A phenylalanine near the end of a helix marks the far edge of this site on ZapA, a bacterial cell division protein. From there the surface runs back over nonpolar and charged helical residues to a pair of strands.

ZapA target: MKSIKITILGKQYPLKVEESEEEAMKRIAGYVDDKFRQYKKELNKQPDTTIMTLAALSIAEELFEERKRNRELNQQEDKTLKTVNESLEEFIEEIRQ

Starting binder: MSEKEMQVLFLTLLLIRLSRERYRLLNEMIEELKKSKPNKSKLRDLLERFQEVTEEYRDVKGRYEAAVEEVEEEEEEEEEEEEEEEE

Folding the sequences together gives this model.
């Protein structure tokens, strides 16, 4: 785990990340900052706390949509992975023979 | 937004990204299997990456749940302190 600093609306926050996650978390920070700035541009008369709340709700919406998509996929995941594994096992047996 | 709340937000977004990557990899395997001559080397690479991302997802999910617990504990401590000071 390492601590990195990210910037959101000009303010710095420390985040604890795994070393392999550093690049992904920096890209996420850019996405968050862009989303907050987009809301601030569209709602420039609103307080920053209101803008942050609306952006956080938008992100929560993404999570709910992702959970819905995952439920739809779970029904096919096992069949697909079984087929891929079977195809790979046939390939491995051909090489050994 | 506190540092702990910001940590929860970023772990949420990391979970979303990992879940989308799992979906993308699964769809790529499905599309490759539809071909008349699927590339087995590509399927092996996709499956290995899918397994790696799945492990990452489980790990981050555990850290997410712990981070949420820390925020909830922080809120409870603040409520208890306010009640004690008022009494």
């Amino acid at each position: 785990m390492k601590s990195i600093k990210i910037t959101i609306l000009g303010k710095q926050y420390p985040l604890k990340v795994e070393e392999s996650e550093e690049e992904a978390m920096k890209r996420i920070a850019g996405y968050v900052d862009d989303k907050f700035r987009q809301y601030k541009k569209e709602l420039n008369k609103q307080p920053d706390t209101t803008i942050m709340t609306l952006a956080a709700l938008s992100i929560a919406e993404e999570l709910f949509e992702e959970r819905k998509r995952n439920r739809e996929l779970n029904q096919q995941e096992d069949k697909t992975l079984k087929t891929v594994n079977e195809s790979l096992e046939e390939f491995i047996e051909e090489i050994r023979q | 937004m506190s540092e702990k709340e910001m940590q929860v937000l970023f772990l949420t977004l990391l979970l979303i990204r990992l879940s989308r990557e799992r979906y993308r990899l699964l769809n790529e395997m499905i599309e490759e299997l539809k071909k008349s001559k699927p590339n087995k080397s590509k399927l092996r690479d996709l499956l290995e990456r899918f397994q790696e991302v799945t492990e990452e997802y489980r790990d981050v999910k555990g850290r997410y749940e712990a981070a949420v617990e820390e925020v909830e504990e922080e809120e409870e401590e603040e409520e208890e302190e306010e009640e004690e000071e008022e009494e």

The binder offers two helices to this surface. Every structure and outcome described here is computed, and none is measured. Replacements are always in the binder, and residues with three-letter names belong to ZapA unless assigned to the binder.

## Positions 29 and 44

What does M29K/R44I do, when the first helix's methionine rests on ZapA's Leu81 and Val84 and the second helix's arginine on Leu88? Predicted binding is reduced, and no reliable complex emerges. A lysine charge beside two nonpolar side chains is a plausible cause.

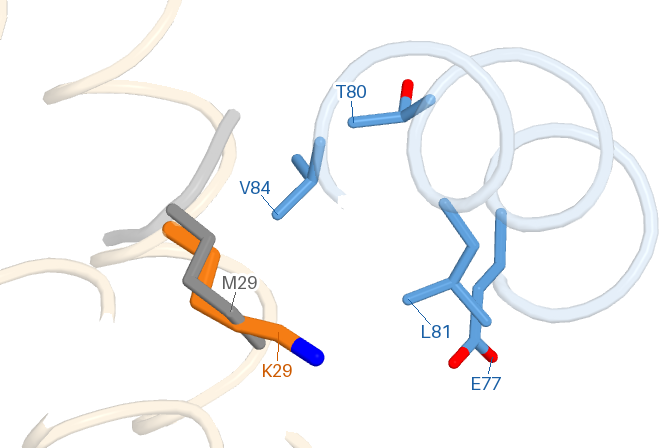
M29K beside ZapA's Leu81 and Val84, with the old side chain gray, the new one orange and target residues blue. Each close-up shows one of several predicted models, with close polar atoms joined by dashes; the discussion ignores those that don't recur across predictions.

## Positions 17, 19, 33 and 40

The binder's Arg17 touches ZapA's Ile28, its Ser19 hydrogen-bonds to Glu66 and Asn70, its Leu33 meets Thr83 and Val84, and its Lys40 lies against Phe91. How does R17L/S19V/L33Y/K40E fare? It comes out behind in the prediction, with no dependable placement. Valine cannot make serine's side-chain hydrogen bonds, and glutamate may be repelled by Glu90 and Glu94.

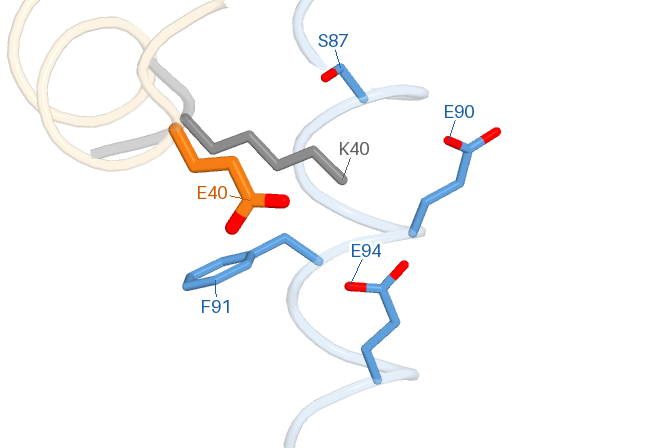
K40E near ZapA's Glu90, Phe91 and Glu94, with the variant overlaid on the earlier design's pose.

## Positions 40 and 64

What about K40H/Y64F, replacing the lysine on Phe91 and a tyrosine with no lasting target contact? Predicted binding is greatly improved, and this becomes the best design so far. The histidine hydrogen-bonds to Ser87 and lies against Leu88 and Phe91, while the new phenylalanine makes no persistent contact. A ring with polar nitrogens probably suits this mixed patch, though neither replacement is tested alone.

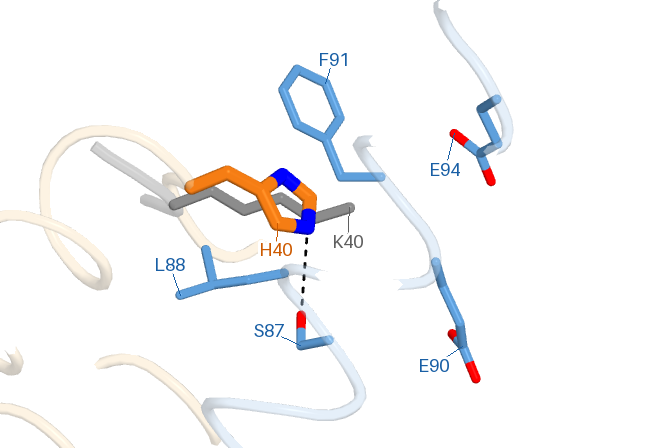
K40H among ZapA's Ser87, Leu88 and Phe91.

## Positions 6, 9 and 20

On the binder's first helix, Met6 touches ZapA's Ile8 and Tyr13, Leu9 reaches Phe36, Ala56 and Ile59, and Arg20 pairs with Glu66. Does M6L/L9I/R20Q help? The calculation disfavors it. Position 6 keeps only Tyr13, position 9 only Ala56, and the glutamine merely grazes Glu66. Thinner packing and the missing salt bridge may both contribute.

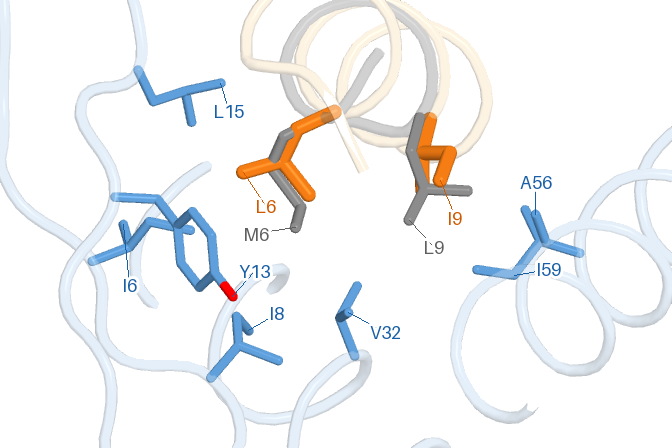
M6L and L9I near ZapA's Ile8, Tyr13, Ala56 and Ile59.

## Positions 30 and 56

What follows from I30A/E56R, given an isoleucine on Gln76 and Thr80 and a glutamate without a regular partner? Predicted binding is essentially unchanged, and the variant is not kept. Alanine only brushes Thr80 and arginine finds no steady partner, which suggests that the isoleucine's packing contributes little.

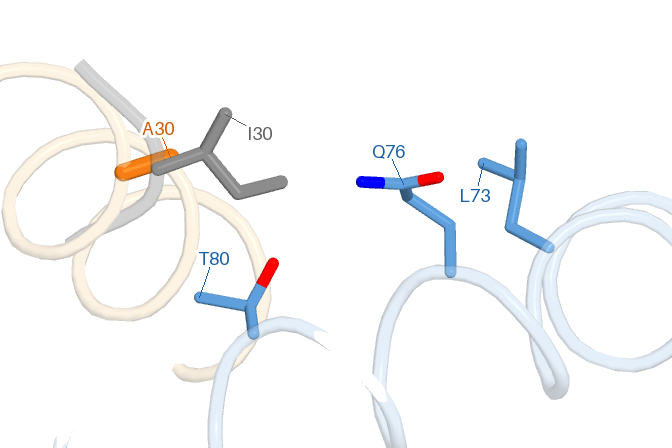
I30A beside ZapA's Gln76 and Thr80.

## Positions 40 and 47

The binder's His40 engages ZapA's Ser87, Leu88 and Phe91, and its Leu47 covers Val84. Where does H40K/L47A land? It is a poorer predicted binder. Lysine touches Phe91 and pairs with Glu90 but gives up Ser87 and Leu88, and alanine hardly reaches Val84. The new salt bridge apparently cannot repay these losses.

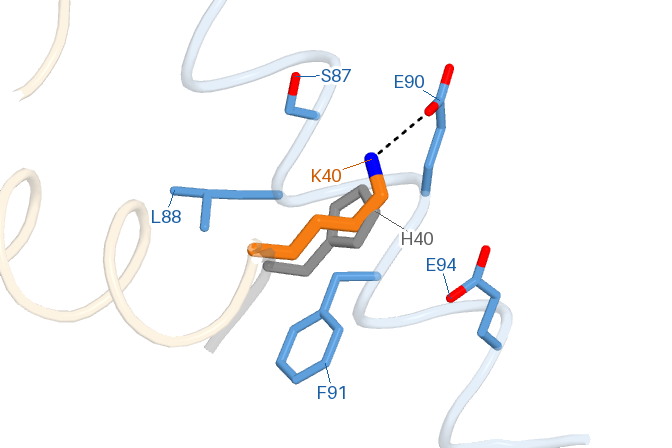
H40K near ZapA's Ser87, Leu88, Glu90 and Phe91.

## Positions 10 and 26

The binder's Phe10 sits among ZapA's Ile6, Leu15, Met25, Ile28, Ala29 and Val32, and its Leu26 lies on Glu77 and Thr80. What does F10E/L26W bring? Predicted binding falls sharply. Glutamate hydrogen-bonds to Ala29's backbone, and tryptophan to Thr80. The likeliest penalty is burying a charge in a nonpolar pocket, which one hydrogen bond would hardly offset.

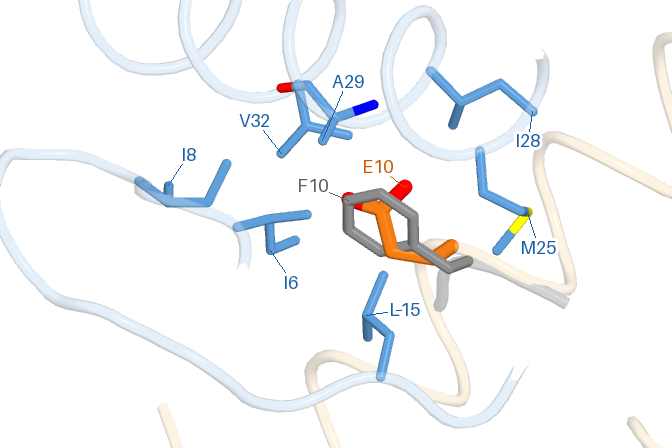
F10E among ZapA's Ile6, Leu15, Ile28 and Ala29.

## Positions 17 and 23

How does R17E/Y23T perform, when the arginine now just skims Ala24 and Arg27 and the tyrosine rests on Asn70 and Leu73? It comes out ahead in the prediction and is carried forward. Glutamate forms a salt bridge with Arg27, while threonine makes only glancing contacts. Turning like charges into opposite ones is the probable gain.

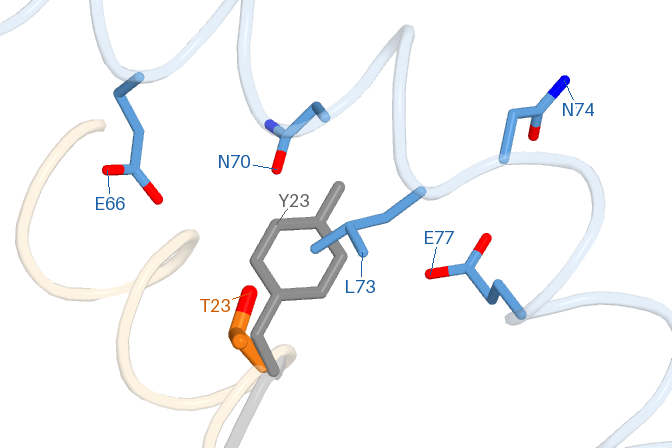
Y23T near ZapA's Glu66, Asn70 and Leu73.

## Positions 9, 56 and 61

The binder's Leu9 contacts ZapA's Phe36, Ala56 and Ile59, while its Glu56 and Lys61 have no stable partners. What does L9V/E56R/K61D achieve? Predicted binding is improved, making this the best design so far. Aspartate pairs with Arg67, valine touches its neighbours lightly, and arginine remains unpaired. The salt bridge is the most visible explanation, but its share is uncertain.

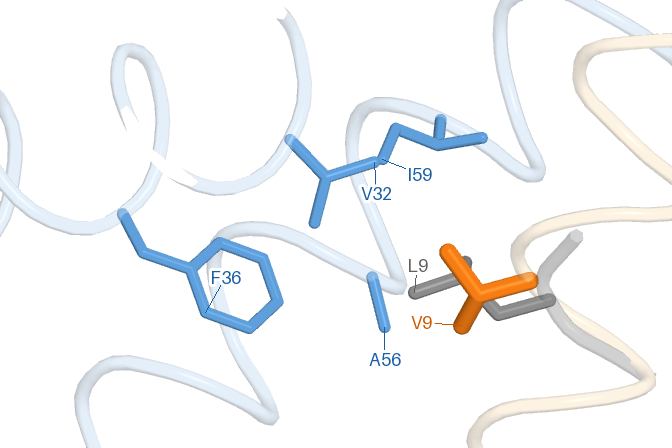
L9V near ZapA's Val32, Phe36, Ala56 and Ile59.

## Positions 7, 26 and 29

The binder's Gln7 hydrogen-bonds to the backbone of ZapA's Lys16, its Leu26 meets Glu77 and Thr80, and its Met29 meets Leu81 and Val84. What comes of Q7E/L26Q/M29F? By the model, it is far less likely to bind, and its placement is unreliable. Glutamate's side chain cannot ordinarily donate a hydrogen bond, and the other replacements may upset helix packing, but no dependable contacts confirm this.

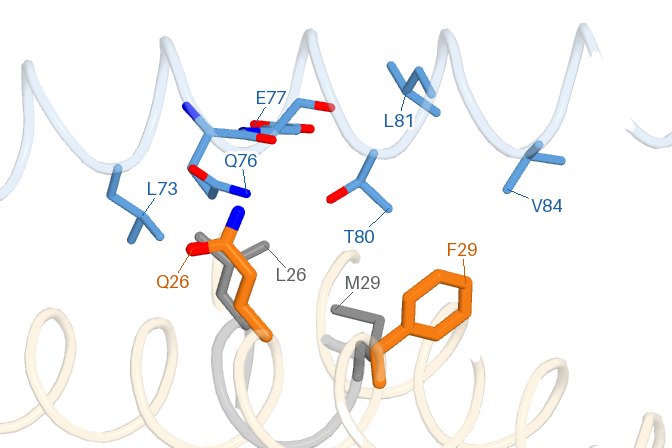
L26Q and M29F near ZapA's Glu77, Thr80, Leu81 and Val84.

## Positions 3, 13, 14 and 33

The binder's Glu3 touches ZapA's Pro14, and its leucines 13 and 14 share Ile28, reaching also to Tyr31 and Met25 respectively. Its Leu33 rests on Thr83 and Val84. Is E3R/L13V/L14W/L33F an advance? It falls behind in the prediction. The first three positions keep their partners, while phenylalanine trades Val84 for Ser87. Larger rings may crowd the interface, though the contacts give no clear explanation.

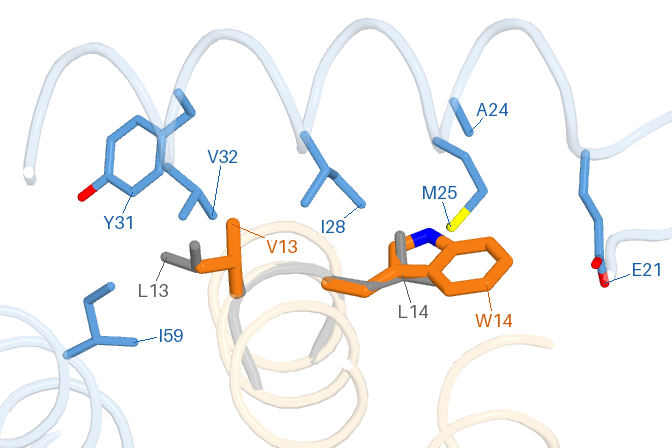
L13V and L14W around ZapA's Met25, Ile28 and Tyr31.

## Positions 3 and 12

What happens with E3A/T12A, which shortens a glutamate on Pro14 and a threonine on Ile59 and Leu63? The prediction is about level, so the best design so far stands. The first alanine still touches Pro14, and the second only grazes its neighbours. Neither original side chain seems essential.

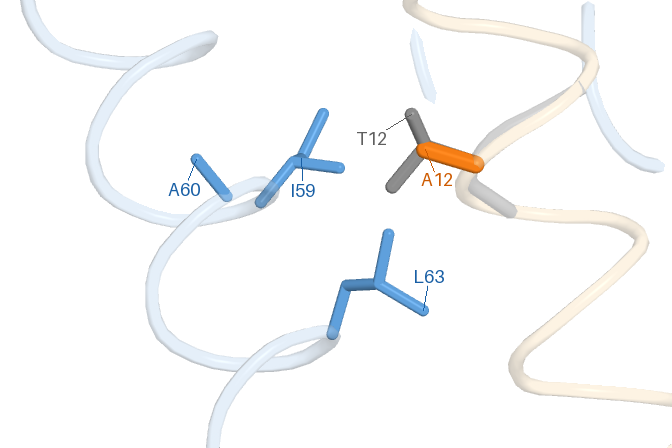
T12A beside ZapA's Ile59 and Leu63.

## Positions 22, 50, 57 and 63

The binder's Arg22 pairs with ZapA's Glu77, its Phe50 covers Glu77 and Leu81, its Tyr57 skims Arg67, and its Arg63 pairs with Glu21. How does R22Y/F50K/Y57H/R63K compare? The calculation strongly disfavors it. Tyrosine hydrogen-bonds to Glu77, and histidine has no lasting contact. The lysine at 50 bridges to Glu77, and that at 63 to Glu18 and Glu21. Losing the ring against Leu81 may outweigh these charge pairs.

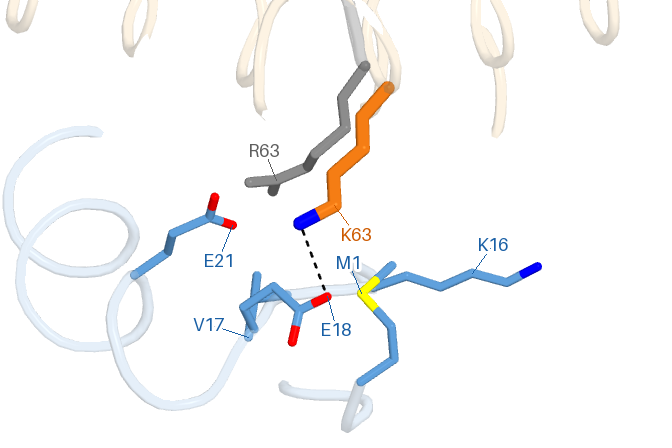
R63K near ZapA's Glu18 and Glu21.

## Positions 14, 16 and 22

The binder's Leu14 lies on ZapA's Glu21, Met25 and Ile28, its Ile16 on Glu62, Leu63 and Glu66, and its Arg22 pairs with Glu77. What does L14A/I16S/R22D do? Predicted binding is greatly reduced, and no trustworthy complex forms. Shrinking two packing side chains while facing Glu77 with a like charge could account for this.

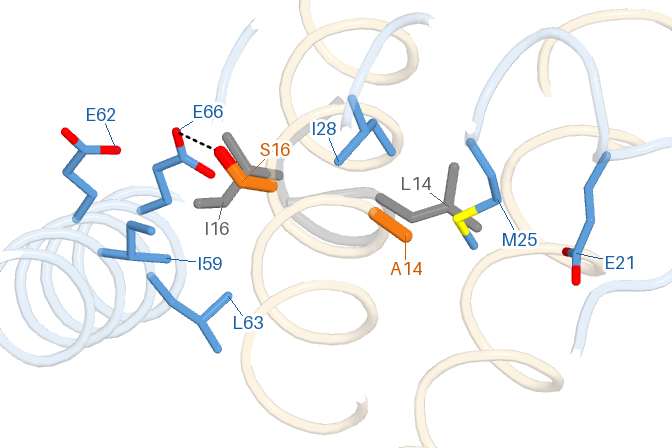
L14A and I16S near ZapA's Met25, Ile28, Glu62 and Leu63.

## Positions 10, 13, 44 and 63

The binder's Phe10 fills the pocket around ZapA's Ile28, and its Leu13 touches Ile28, Tyr31 and Ile59. Its Arg44 lies on Leu88, and its Arg63 meets Met1 and Glu21. Where does F10V/L13A/R44A/R63Y end up? It is a better predicted binder and becomes the best design so far. Valine retains Leu15, Met25 and Ile28, the alanines touch Tyr31 and Leu88, and tyrosine lies on Met1 and hydrogen-bonds to Glu18. The binder's Val9 also gains packing against Val32 and Phe36, so smaller nonpolar side chains may let the helix settle closer.

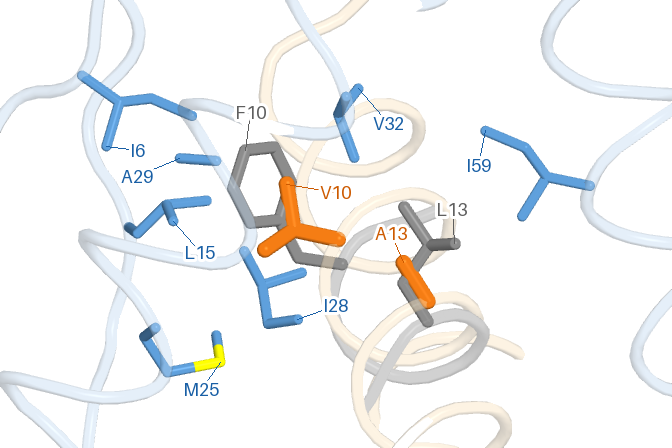
F10V and L13A near ZapA's Leu15, Met25, Ile28 and Ile59.

## Positions 7 and 56

The binder's Gln7 touches ZapA's Leu15 and bonds to Lys16's backbone, and its Arg56 now pairs with Glu21. Does Q7K/R56K matter? Predicted binding barely moves, and the variant is set aside. The lysine at 7 preserves the backbone hydrogen bond, while that at 56 loses the salt bridge, which therefore seems dispensable.

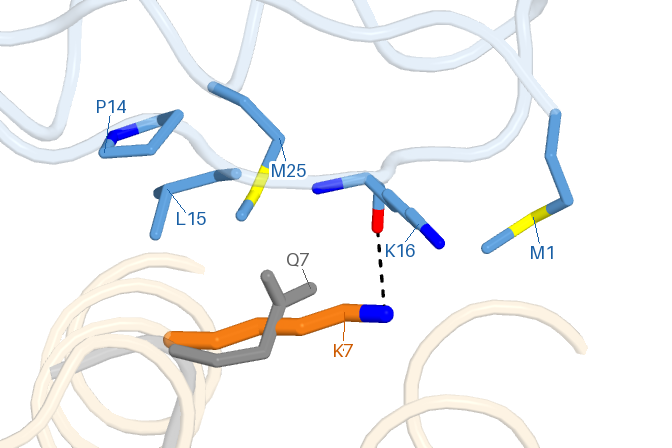
Q7K beside ZapA's Leu15 and Lys16.

## Positions 14, 19 and 44

What about L14I/S19T/A44R, with leucine on Met25 and Ile28, serine bonded to Glu66 and Asn70, and alanine on Leu88? It comes out far behind in the prediction. All three keep their neighbours, but threonine makes neither of serine's hydrogen bonds, and the binder's Tyr63 loses its bond to Glu18. Branching close to the backbone at 14 and 19 may disturb a close fit.

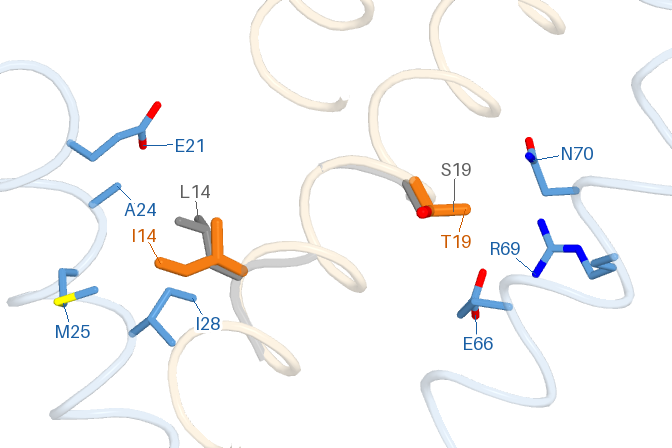
L14I and S19T near ZapA's Met25, Ile28, Glu66 and Asn70.

## Positions 6, 11 and 47

The binder's Met6 touches ZapA's Ile8 and Tyr13, its Leu11 touches Met25, and its Leu47 touches Val84. How does M6E/L11R/L47F turn out? The model finds it much less likely to bind. Glutamate sits against Ile6 and Tyr13, arginine leaves Met25, and phenylalanine adds Leu81. The binder's Gln7 also loses its bond to Lys16. Two charges on nonpolar surfaces probably cost more than the ring adds.

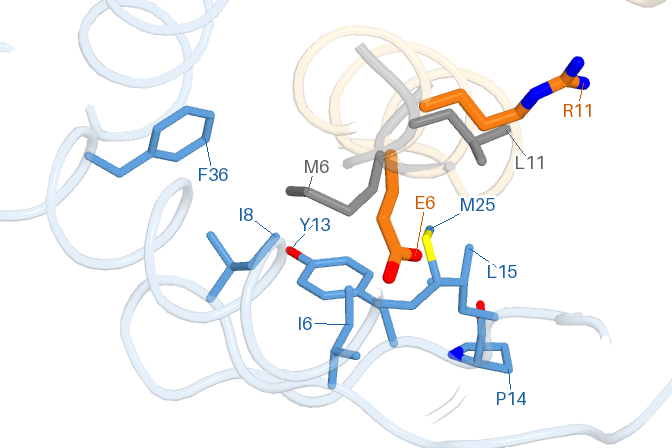
M6E and L11R near ZapA's Ile6, Ile8, Tyr13 and Met25.

## What ZapA asks of a binder

The best design overall is the F10V/L13A/R44A/R63Y variant, which inherits K40H/Y64F, R17E/Y23T and L9V/E56R/K61D. It is a far better predicted binder than the start, with a confidently modelled interface.

Final binder: MSEKEMQVVVLTALLIELSRERTRLLNEMIEELKKSKPNHSKLADLLERFQEVTERYRDVDGYFEAAVEEVEEEEEEEEEEEEEEEE

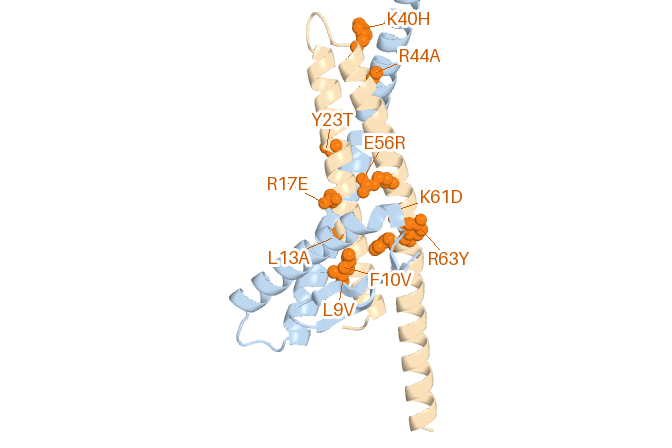
The final complex, with ZapA pale blue, the binder pale orange and side chains that differ from the start as orange spheres.

Because replacements come in groups, preferences at single positions are inferences. On the binder's first helix, the predictions favor nonpolar side chains at 6, 9, 10, 11, 14 and 16, facing ZapA's Tyr13, Met25, Ile28, Val32 and Leu63. Small ones suffice at 9, 10 and 13, while 14 fares best as leucine. Farther along, they favor keeping the binder's Leu26, Met29, Leu33, Leu47 and Phe50 against the target stretch from Glu77 to Val84, with histidine at 40 meeting Ser87, Leu88 and Phe91.

Among polar contacts, the predictions favor a hydrogen-bond donor at 7 for Lys16's backbone, serine at 19 for Glu66 and Asn70, and tyrosine at 63 for Glu18. They also favor acids at 17 and 61 opposite Arg27 and Arg67, and arginines at 20 and 22 opposite Glu66 and Glu77. Positions 3, 12, 30 and 56 look tolerant. The calculations argue against charges at the nonpolar positions 6, 10, 11, 29 and 50, bulky rings in place of the packing leucines, and branched substitutes for the binder's Ser19.